# Mutating a minibinder against a DUF1798 domain-containing protein from Peribacillus deserti

Target sequence: MENRRNRLIQSTEELLELTDQIETIFNQVKEDKQERDFFEEVRPFAEAAKTLTDQWMELALEYVREENPKHIYKEQIEQAGELISTCSVQAFFPSTSLKRFKNQLQSIRYTLQAILLHIKDR

Starting binder: SARQRAVATLLREDKDLNELLSFDEFRALIKEAEAAPGSENMQYSDERIEYFFRNAKKLKRKQGDHSHPGKVTMALLIEVAIVLFALDAKLFQ

The predicted pose of the binder on its target:
Amino acid sequence: MENRRNRLIQSTEELLELTDQIETIFNQVKEDKQERDFFEEVRPFAEAAKTLTDQWMELALEYVREENPKHIYKEQIEQAGELISTCSVQAFFPSTSLKRFKNQLQSIRYTLQAILLHIKDR
Amino acid sequence: SARQRAVATLLREDKDLNELLSFDEFRALIKEAEAAPGSENMQYSDERIEYFFRNAKKLKRKQGDHSHPGKVTMALLIEVAIVLFALDAKLFQ
Repeated sequence: MENRRNRLIQSTEELLELTDQIETIFNQVKEDKQERDFFEEVRPFAEAAKTLTDQWMELALEYVREENPKHIYKEQIEQAGELISTCSVQAFFPSTSLKRFKNQLQSIRYTLQAILLHIKDR
Repeated sequence: SARQRAVATLLREDKDLNELLSFDEFRALIKEAEAAPGSENMQYSDERIEYFFRNAKKLKRKQGDHSHPGKVTMALLIEVAIVLFALDAKLFQ
């Protein structure tokens, strides 16, 4: 239990850092409008993001099942995971809407921060 | 998700994985998937669809296949689509 909570904290903080990396990529691509290479940049990043997200999802869904935290739901976790994966790819395209993309990142951060707050409140 | 299931169903249902598709044929498949229920967040610009197809062609060339220029197998398109549509690879098992 204690070890699994610590793993979830670490995993959630890793996804917050990933979300910051995604935003950095988006800002750079939006500014320079240079197409990133699929094999050297996009695929490696997307696959690493998927790996981290899948690991987090397993821990977070288990936490929700076992602890039944108030106002944190399975659907929010599943949506955050899908959105992280989607944003990790969308960030590489200049045509991605600025406003929509930033709202998606805000939604991701809200869910991740809600989990951290609940775990630390015990 | 409904989105993932809709795209995966379209890309794999009754398809010969060795079937060769042109860009226009691939684009039509993506537009059909966008029309499916539960795919509201799947609006793909022509920029992204062109990127998909170009990189599937590059993958074909990296594998040593220089035949049928301008066309790519469904298997290669799925391989690229898993990454670029953020799909769960298990949907194609």

All structures and binding effects described here are predictions from computer-modelled interfaces, and none was measured.

## R3K

Arg3, in the binder's first helix, formed a salt bridge with target Glu82 and was replaced by lysine. Predicted affinity was essentially unchanged, so the starting design remained the reference, the best design so far. Lys3 still lay against Glu82 but without the salt bridge, suggesting that this ion pair contributed little.

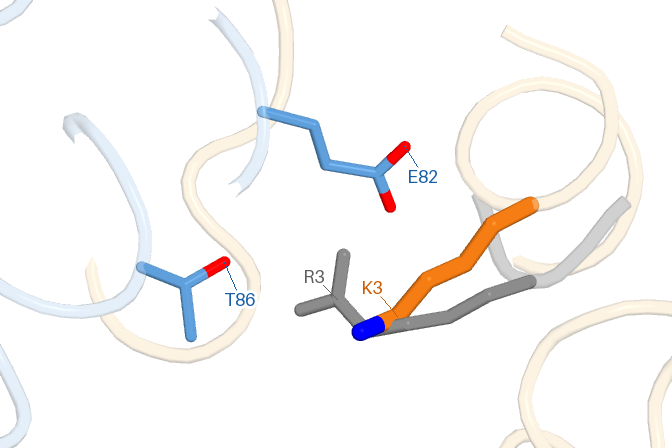
R3K beside target Glu82 and Thr86, with the old side chain in gray, the new one in orange and target residues in blue. Each close-up shows one of several predicted models, with close polar atoms joined by dashes; the text follows the consensus of the predictions, so the two can differ.

## L59Y

Leu59, in binder helix 3, rested against target Phe39. Changing it to tyrosine caused a large decrease in predicted affinity, and the mutation was dropped.

Tyr59 still reached Phe39, but binder Lys58 and Lys62 left that ring and paired with target Asp37 and Glu40. Binder Asn55 gained a hydrogen bond to the backbone of target Phe38, while binder Ala86 lost target Ser85. The larger, more polar side chain may have fitted Phe39 poorly, at a cost the new polar contacts did not repay.

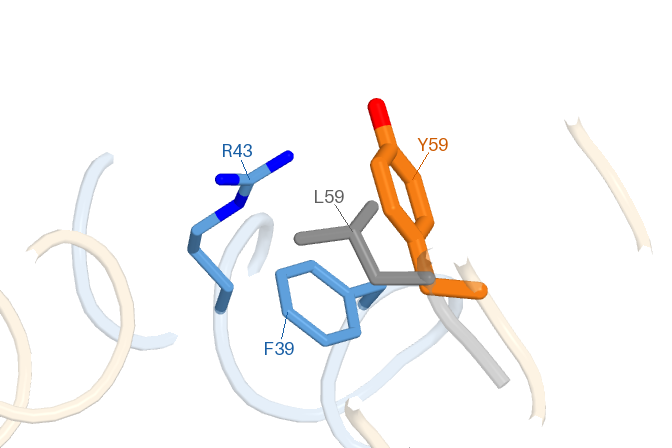
L59Y with target Phe39 and Arg43, the old binder superimposed on the new pose.

## R48Q

This variant put glutamine in place of Arg48, a helix 3 residue that leaned on target Phe93. Predicted affinity increased, and R48Q became part of the reference.

Gln48 kept the Phe93 contact and added a hydrogen bond to target Thr96, while binder Asn41 came to touch target Leu83. A shorter, neutral amide probably suited this spot because it could both cover the ring and bond with a polar neighbour.

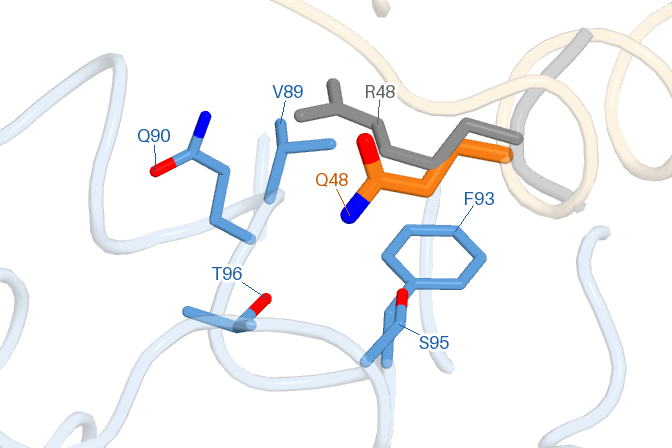
R48Q among target Val89, Gln90, Phe93, Ser95 and Thr96.

## R54M

Arg54, also in helix 3, made a salt bridge with target Glu35. With methionine there, predicted affinity held level and the reference was retained. Met54 made no lasting contact with the target, so the bridge appeared dispensable. Exposed ion pairs often gain little, because water solvates the separated charges well.

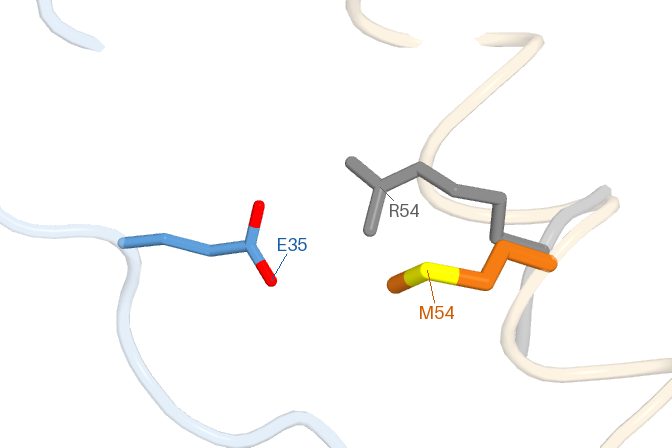
R54M near target Glu35.

## P37A and Q43M

Binder Pro37, in helix 2, had no regular contact with the target, and the loop residue Gln43 only grazed target Gln90. Replacing them with alanine and methionine, respectively, increased predicted affinity. Both mutations were carried forward.

Ala37 stayed clear of the target and Met43 still only brushed Gln90, although binder Met42 gained contact with target Glu82. The pair may have repositioned the loop, but the contacts offered little explanation, and neither mutation could be credited alone.

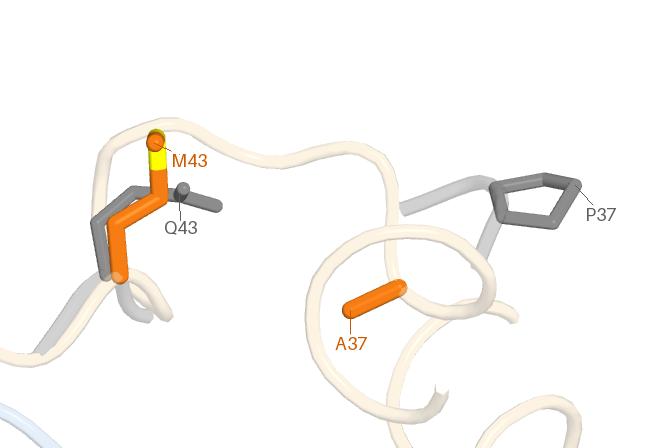
Q43M and P37A, with no target residue close enough to be drawn.

## R3M

In the current reference, binder Arg3 lay against target Glu82. Methionine at this position decreased predicted affinity and was not kept.

Met3 had no persistent target contact. Binder Asn41 and Met42 lost target Leu83 and Glu82, respectively, although Asn41 gained a backbone hydrogen bond to target Arg100. Since lysine had been tolerated, a polar tip may have mattered more beside Glu82 than a formal salt bridge.

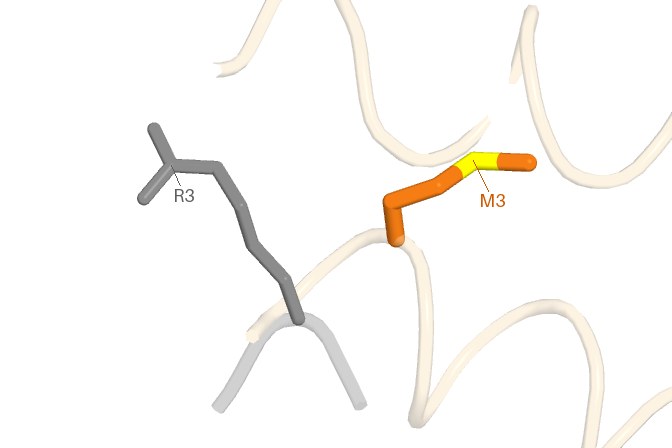
R3M, with the old binder superimposed on the new pose and no target residue near enough to show.

## S39K

Ser39, in the binder loop before helix 3, made only glancing contact with target Glu82. A decrease in predicted affinity followed its mutation to lysine, and the reference stood.

Despite its complementary charge, Lys39 did not engage the target. Binder Asn41 lost target Leu83, and binder Met42 lost target Glu82 and Thr86. The long side chain probably unsettled a loop that serine accommodated.

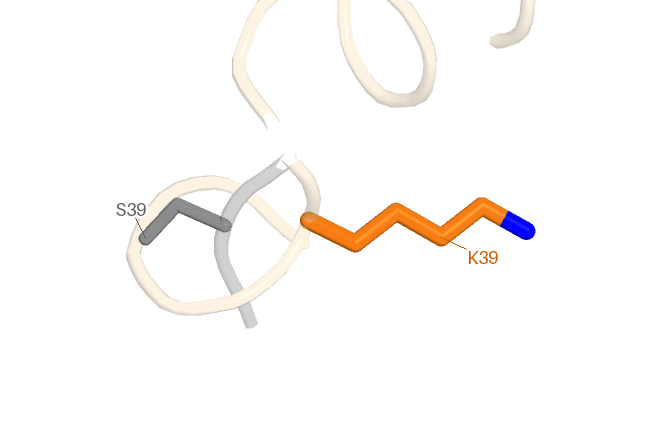
S39K, with the old binder overlaid on the new pose and no target residue within drawing range.

## R3Q and L17K

Binder Arg3, which touched target Glu82, became glutamine, and Leu17, a loop residue with no consistent target contact, became lysine. Together they decreased predicted affinity, so both were discarded.

Gln3 still met Glu82 and Lys17 remained off the interface, but binder Met42 lost its Glu82 contact. Charging a hydrophobic position could have disturbed the binder's own fold, although the effects of the two mutations could not be separated.

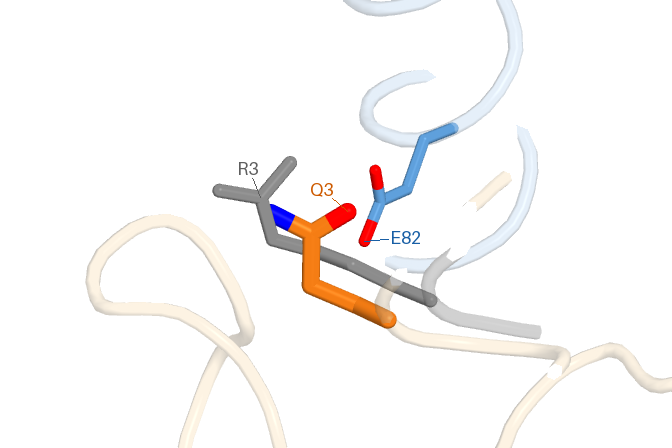
R3Q next to target Glu82.

## R3N and E40Q

Here asparagine replaced binder Arg3, beside target Glu82, and glutamine replaced binder Glu40, a loop residue salt-bridged to target Arg100. Predicted affinity stayed about where it was, and so did the reference.

Asn3 hydrogen-bonded to Glu82, and Gln40 made a backbone hydrogen bond with Arg100. Neutral polar contacts apparently served as well as the charged residues, unless opposing effects cancelled.

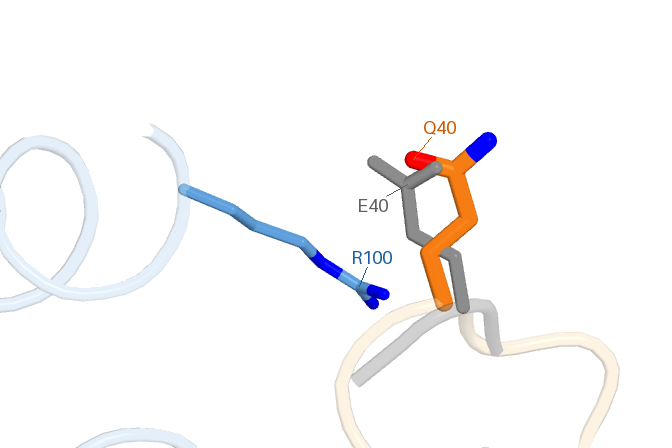
E40Q beside target Arg100.

## F52V and D88N

Phe52, in binder helix 3, nestled against target Phe38, Val89 and Phe93, whereas binder Asp88, in a loop, just skimmed target Lys50. The variant with valine and asparagine at these positions showed decreased predicted affinity and was set aside.

Neither new residue held on to the target. Binder Glu47 gained contact with Phe93, and binder Val80 and Leu84 with Phe38, but binder Asn41 lost target Leu83 and Gln104, and binder Met42 lost target Glu82. Removing an aromatic ring from a hydrophobic cluster was the likelier cause, though F52V was never tested alone.

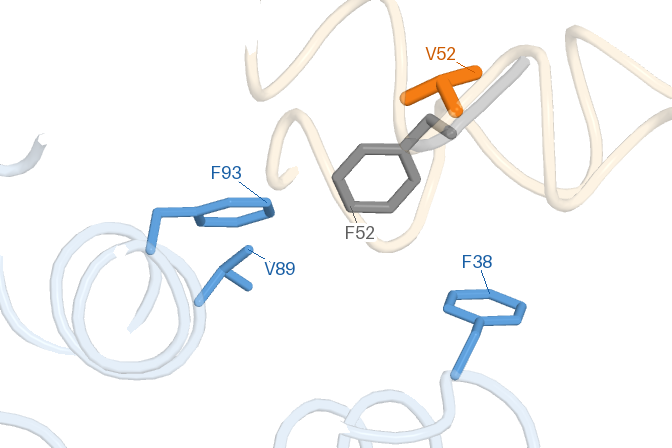
F52V facing target Phe38, Val89 and Phe93.

## S1H

The binder's first residue, Ser1, made only marginal contact with target Glu82. Histidine in its place left predicted affinity much the same and was not adopted. His1 settled against target Met57, but a contact made by a presumably mobile chain end may have been worth little.

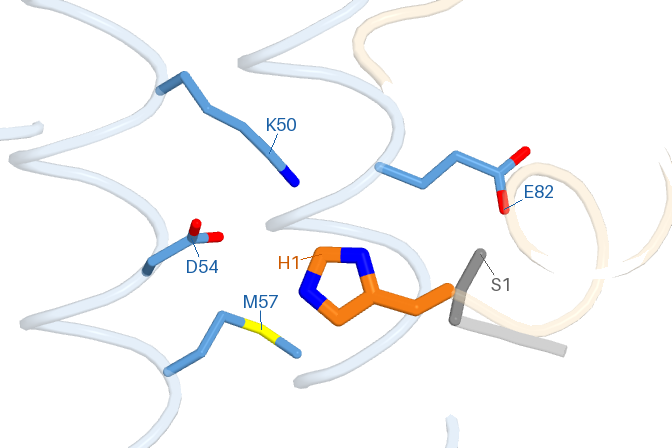
S1H with target Lys50, Asp54, Met57 and Glu82.

## R3Y and L84N

This variant exchanged binder Arg3, which lay against target Glu82, for tyrosine, and Leu84, a helix 4 residue without a stable target contact, for asparagine. Predicted affinity decreased sharply, and neither mutation was retained.

Tyr3 lost touch with the target, and Asn84 only brushed target Val89. Binder Asn41 also lost target Leu83 and its hydrogen bond to Gln104. Tyrosine may have fitted poorly, or asparagine, a weak helix former, may have destabilized helix 4; the pairing left both possibilities open.

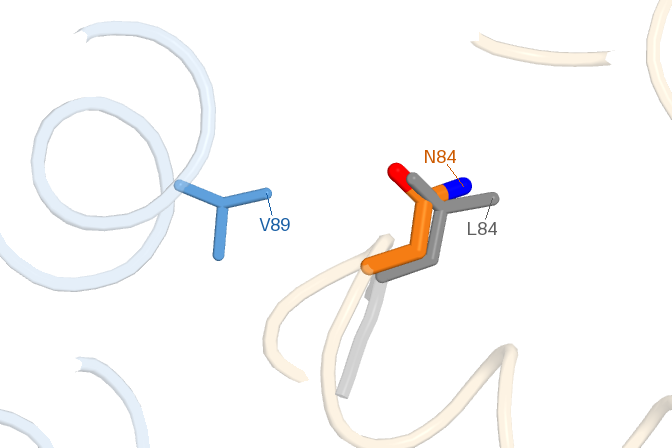
L84N near target Val89.

## V83P

Binder Val83, in helix 4, sat against target Phe38 and Arg43. Proline there brought a decrease in predicted affinity, so valine stayed.

Pro83 kept both contacts, and binder Val80 and Leu84 gained contact with Phe38, while binder Met42 lost target Thr86. The local contacts did not explain the decrease. Proline cannot donate a backbone hydrogen bond and may have strained the helix.

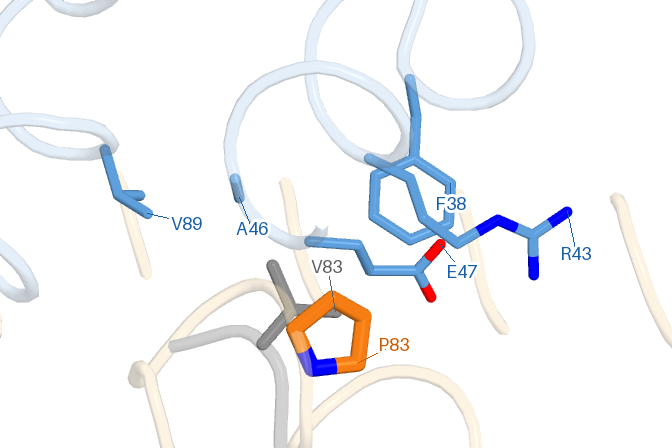
V83P among target Phe38, Arg43, Ala46, Glu47 and Val89.

## A86L

Ala86, in the binder loop after helix 4, touched target Ser85 and made a backbone hydrogen bond with target Lys50. When it was enlarged to leucine, predicted affinity decreased steeply and the variant was rejected.

Leu86 lay against both residues, but the hydrogen bond was gone. Binder Asn55 and Val83 gained target Phe39 and Val89, respectively, and binder Met42 lost target Thr86. The extra bulk probably prevented the backbone from approaching Lys50 closely.

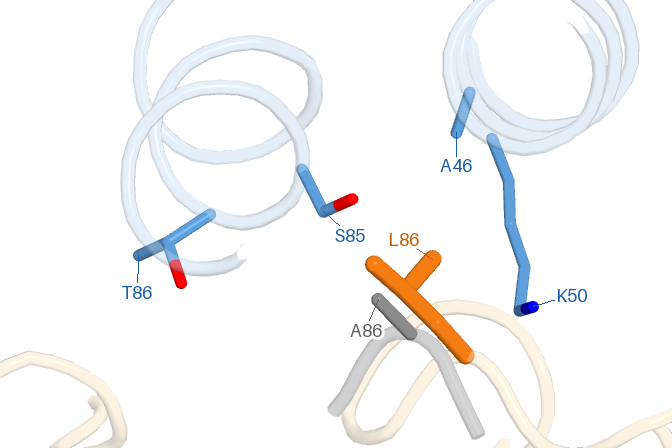
A86L with target Ala46, Lys50, Ser85 and Thr86.

## N55H

Asn55, in binder helix 3, rested on target Phe38 and was mutated to histidine. The result was an increase in predicted affinity, and N55H joined the reference.

His55 lay across target Asp37, Phe38 and Phe39, hydrogen-bonding to Glu35, Asp37 and the Phe38 backbone. A flat ring with polar nitrogens plausibly matched this acidic, aromatic loop. Binder Lys58 also paired with Asp37, and binder Asn41 gained a hydrogen bond to target Glu82 and contact with Thr86.

Binder Lys58 and Lys62 left Phe39, and binder Ala86 left target Ser85. The same losses had accompanied L59Y, so they alone were unlikely to explain that earlier decrease.

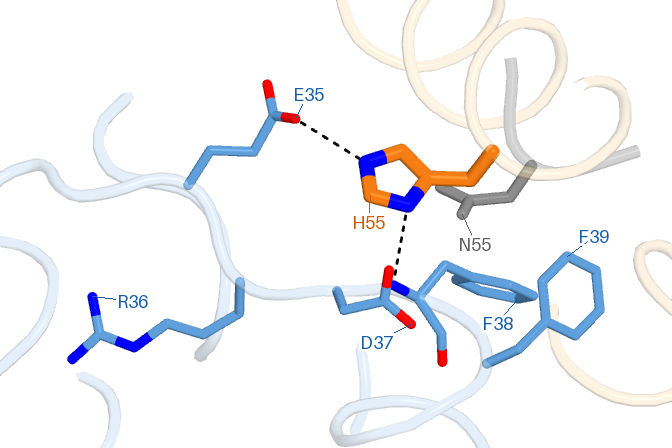
N55H against target Glu35, Arg36, Asp37, Phe38 and Phe39.

## R54K

Binder Arg54, still salt-bridged to target Glu35, was changed to lysine. No appreciable shift in predicted affinity followed, and the reference was kept. Lys54 preserved the bridge, but given the similar result with methionine, the position seemed simply tolerant.

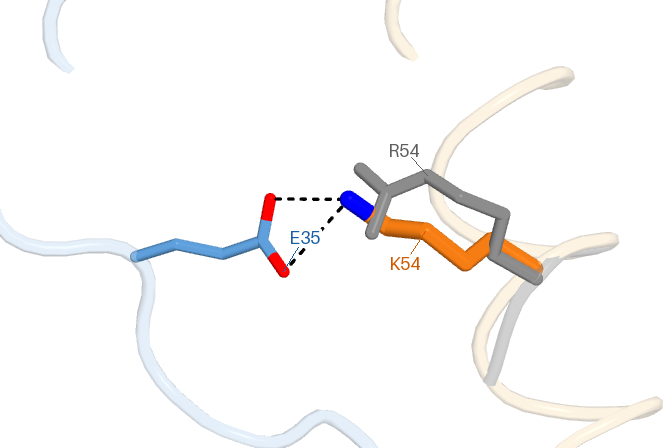
R54K beside target Glu35.

## The best design

The best design carried P37A, Q43M, R48Q and N55H. Its predicted affinity was greatly increased over the start, and its interface was modelled with confidence.

Final binder: SARQRAVATLLREDKDLNELLSFDEFRALIKEAEAAAGSENMMYSDEQIEYFFRHAKKLKRKQGDHSHPGKVTMALLIEVAIVLFALDAKLFQ

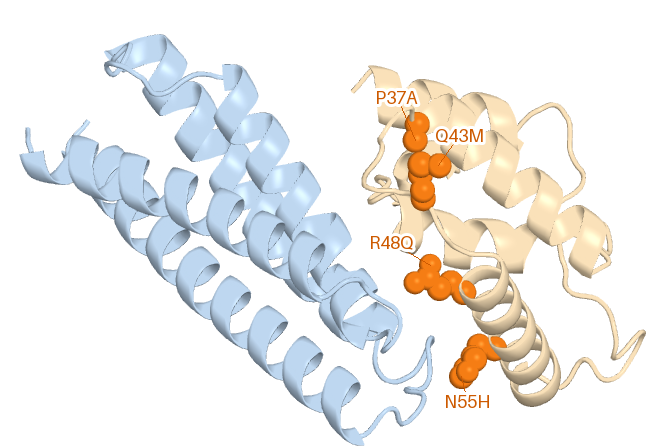
The final complex, with the target in pale blue, the binder in pale orange and the side chains that differ from the start as orange spheres.

## What this target wants from a binder

The predictions favored close coverage of target Phe38, Phe39 and Phe93, chiefly by binder helix 3. Aromatic Tyr51 and Phe52 spanned Phe38 and Phe93, although Tyr51 was never varied. Aliphatic Leu59 met Phe39, and helix 4 supplied Val80 and Val83 against Phe38.

Around this core, the favored side chains combined packing with hydrogen bonding: histidine at binder position 55 for the target loop from Glu35 to Phe39, and glutamine at 48, which in the final model touched Phe93 and bonded to target Gln90. Binder Ser39, Asn41 and Met42 formed a further patch around target Glu82, Thr86, Arg100 and Gln104, and Ala37 and Met43 were favored as a pair. Salt bridges from binder positions 3, 40 and 54 appeared replaceable, though position 3 seemed best kept polar and in reach of Glu82.

The predictions argued against tyrosine at binder position 59, leucine at 86, lysine at 39, methionine at 3 and proline at 83. More tentatively, since these changes came in pairs, they disfavored shrinking Phe52 or making Leu17 or Leu84 polar.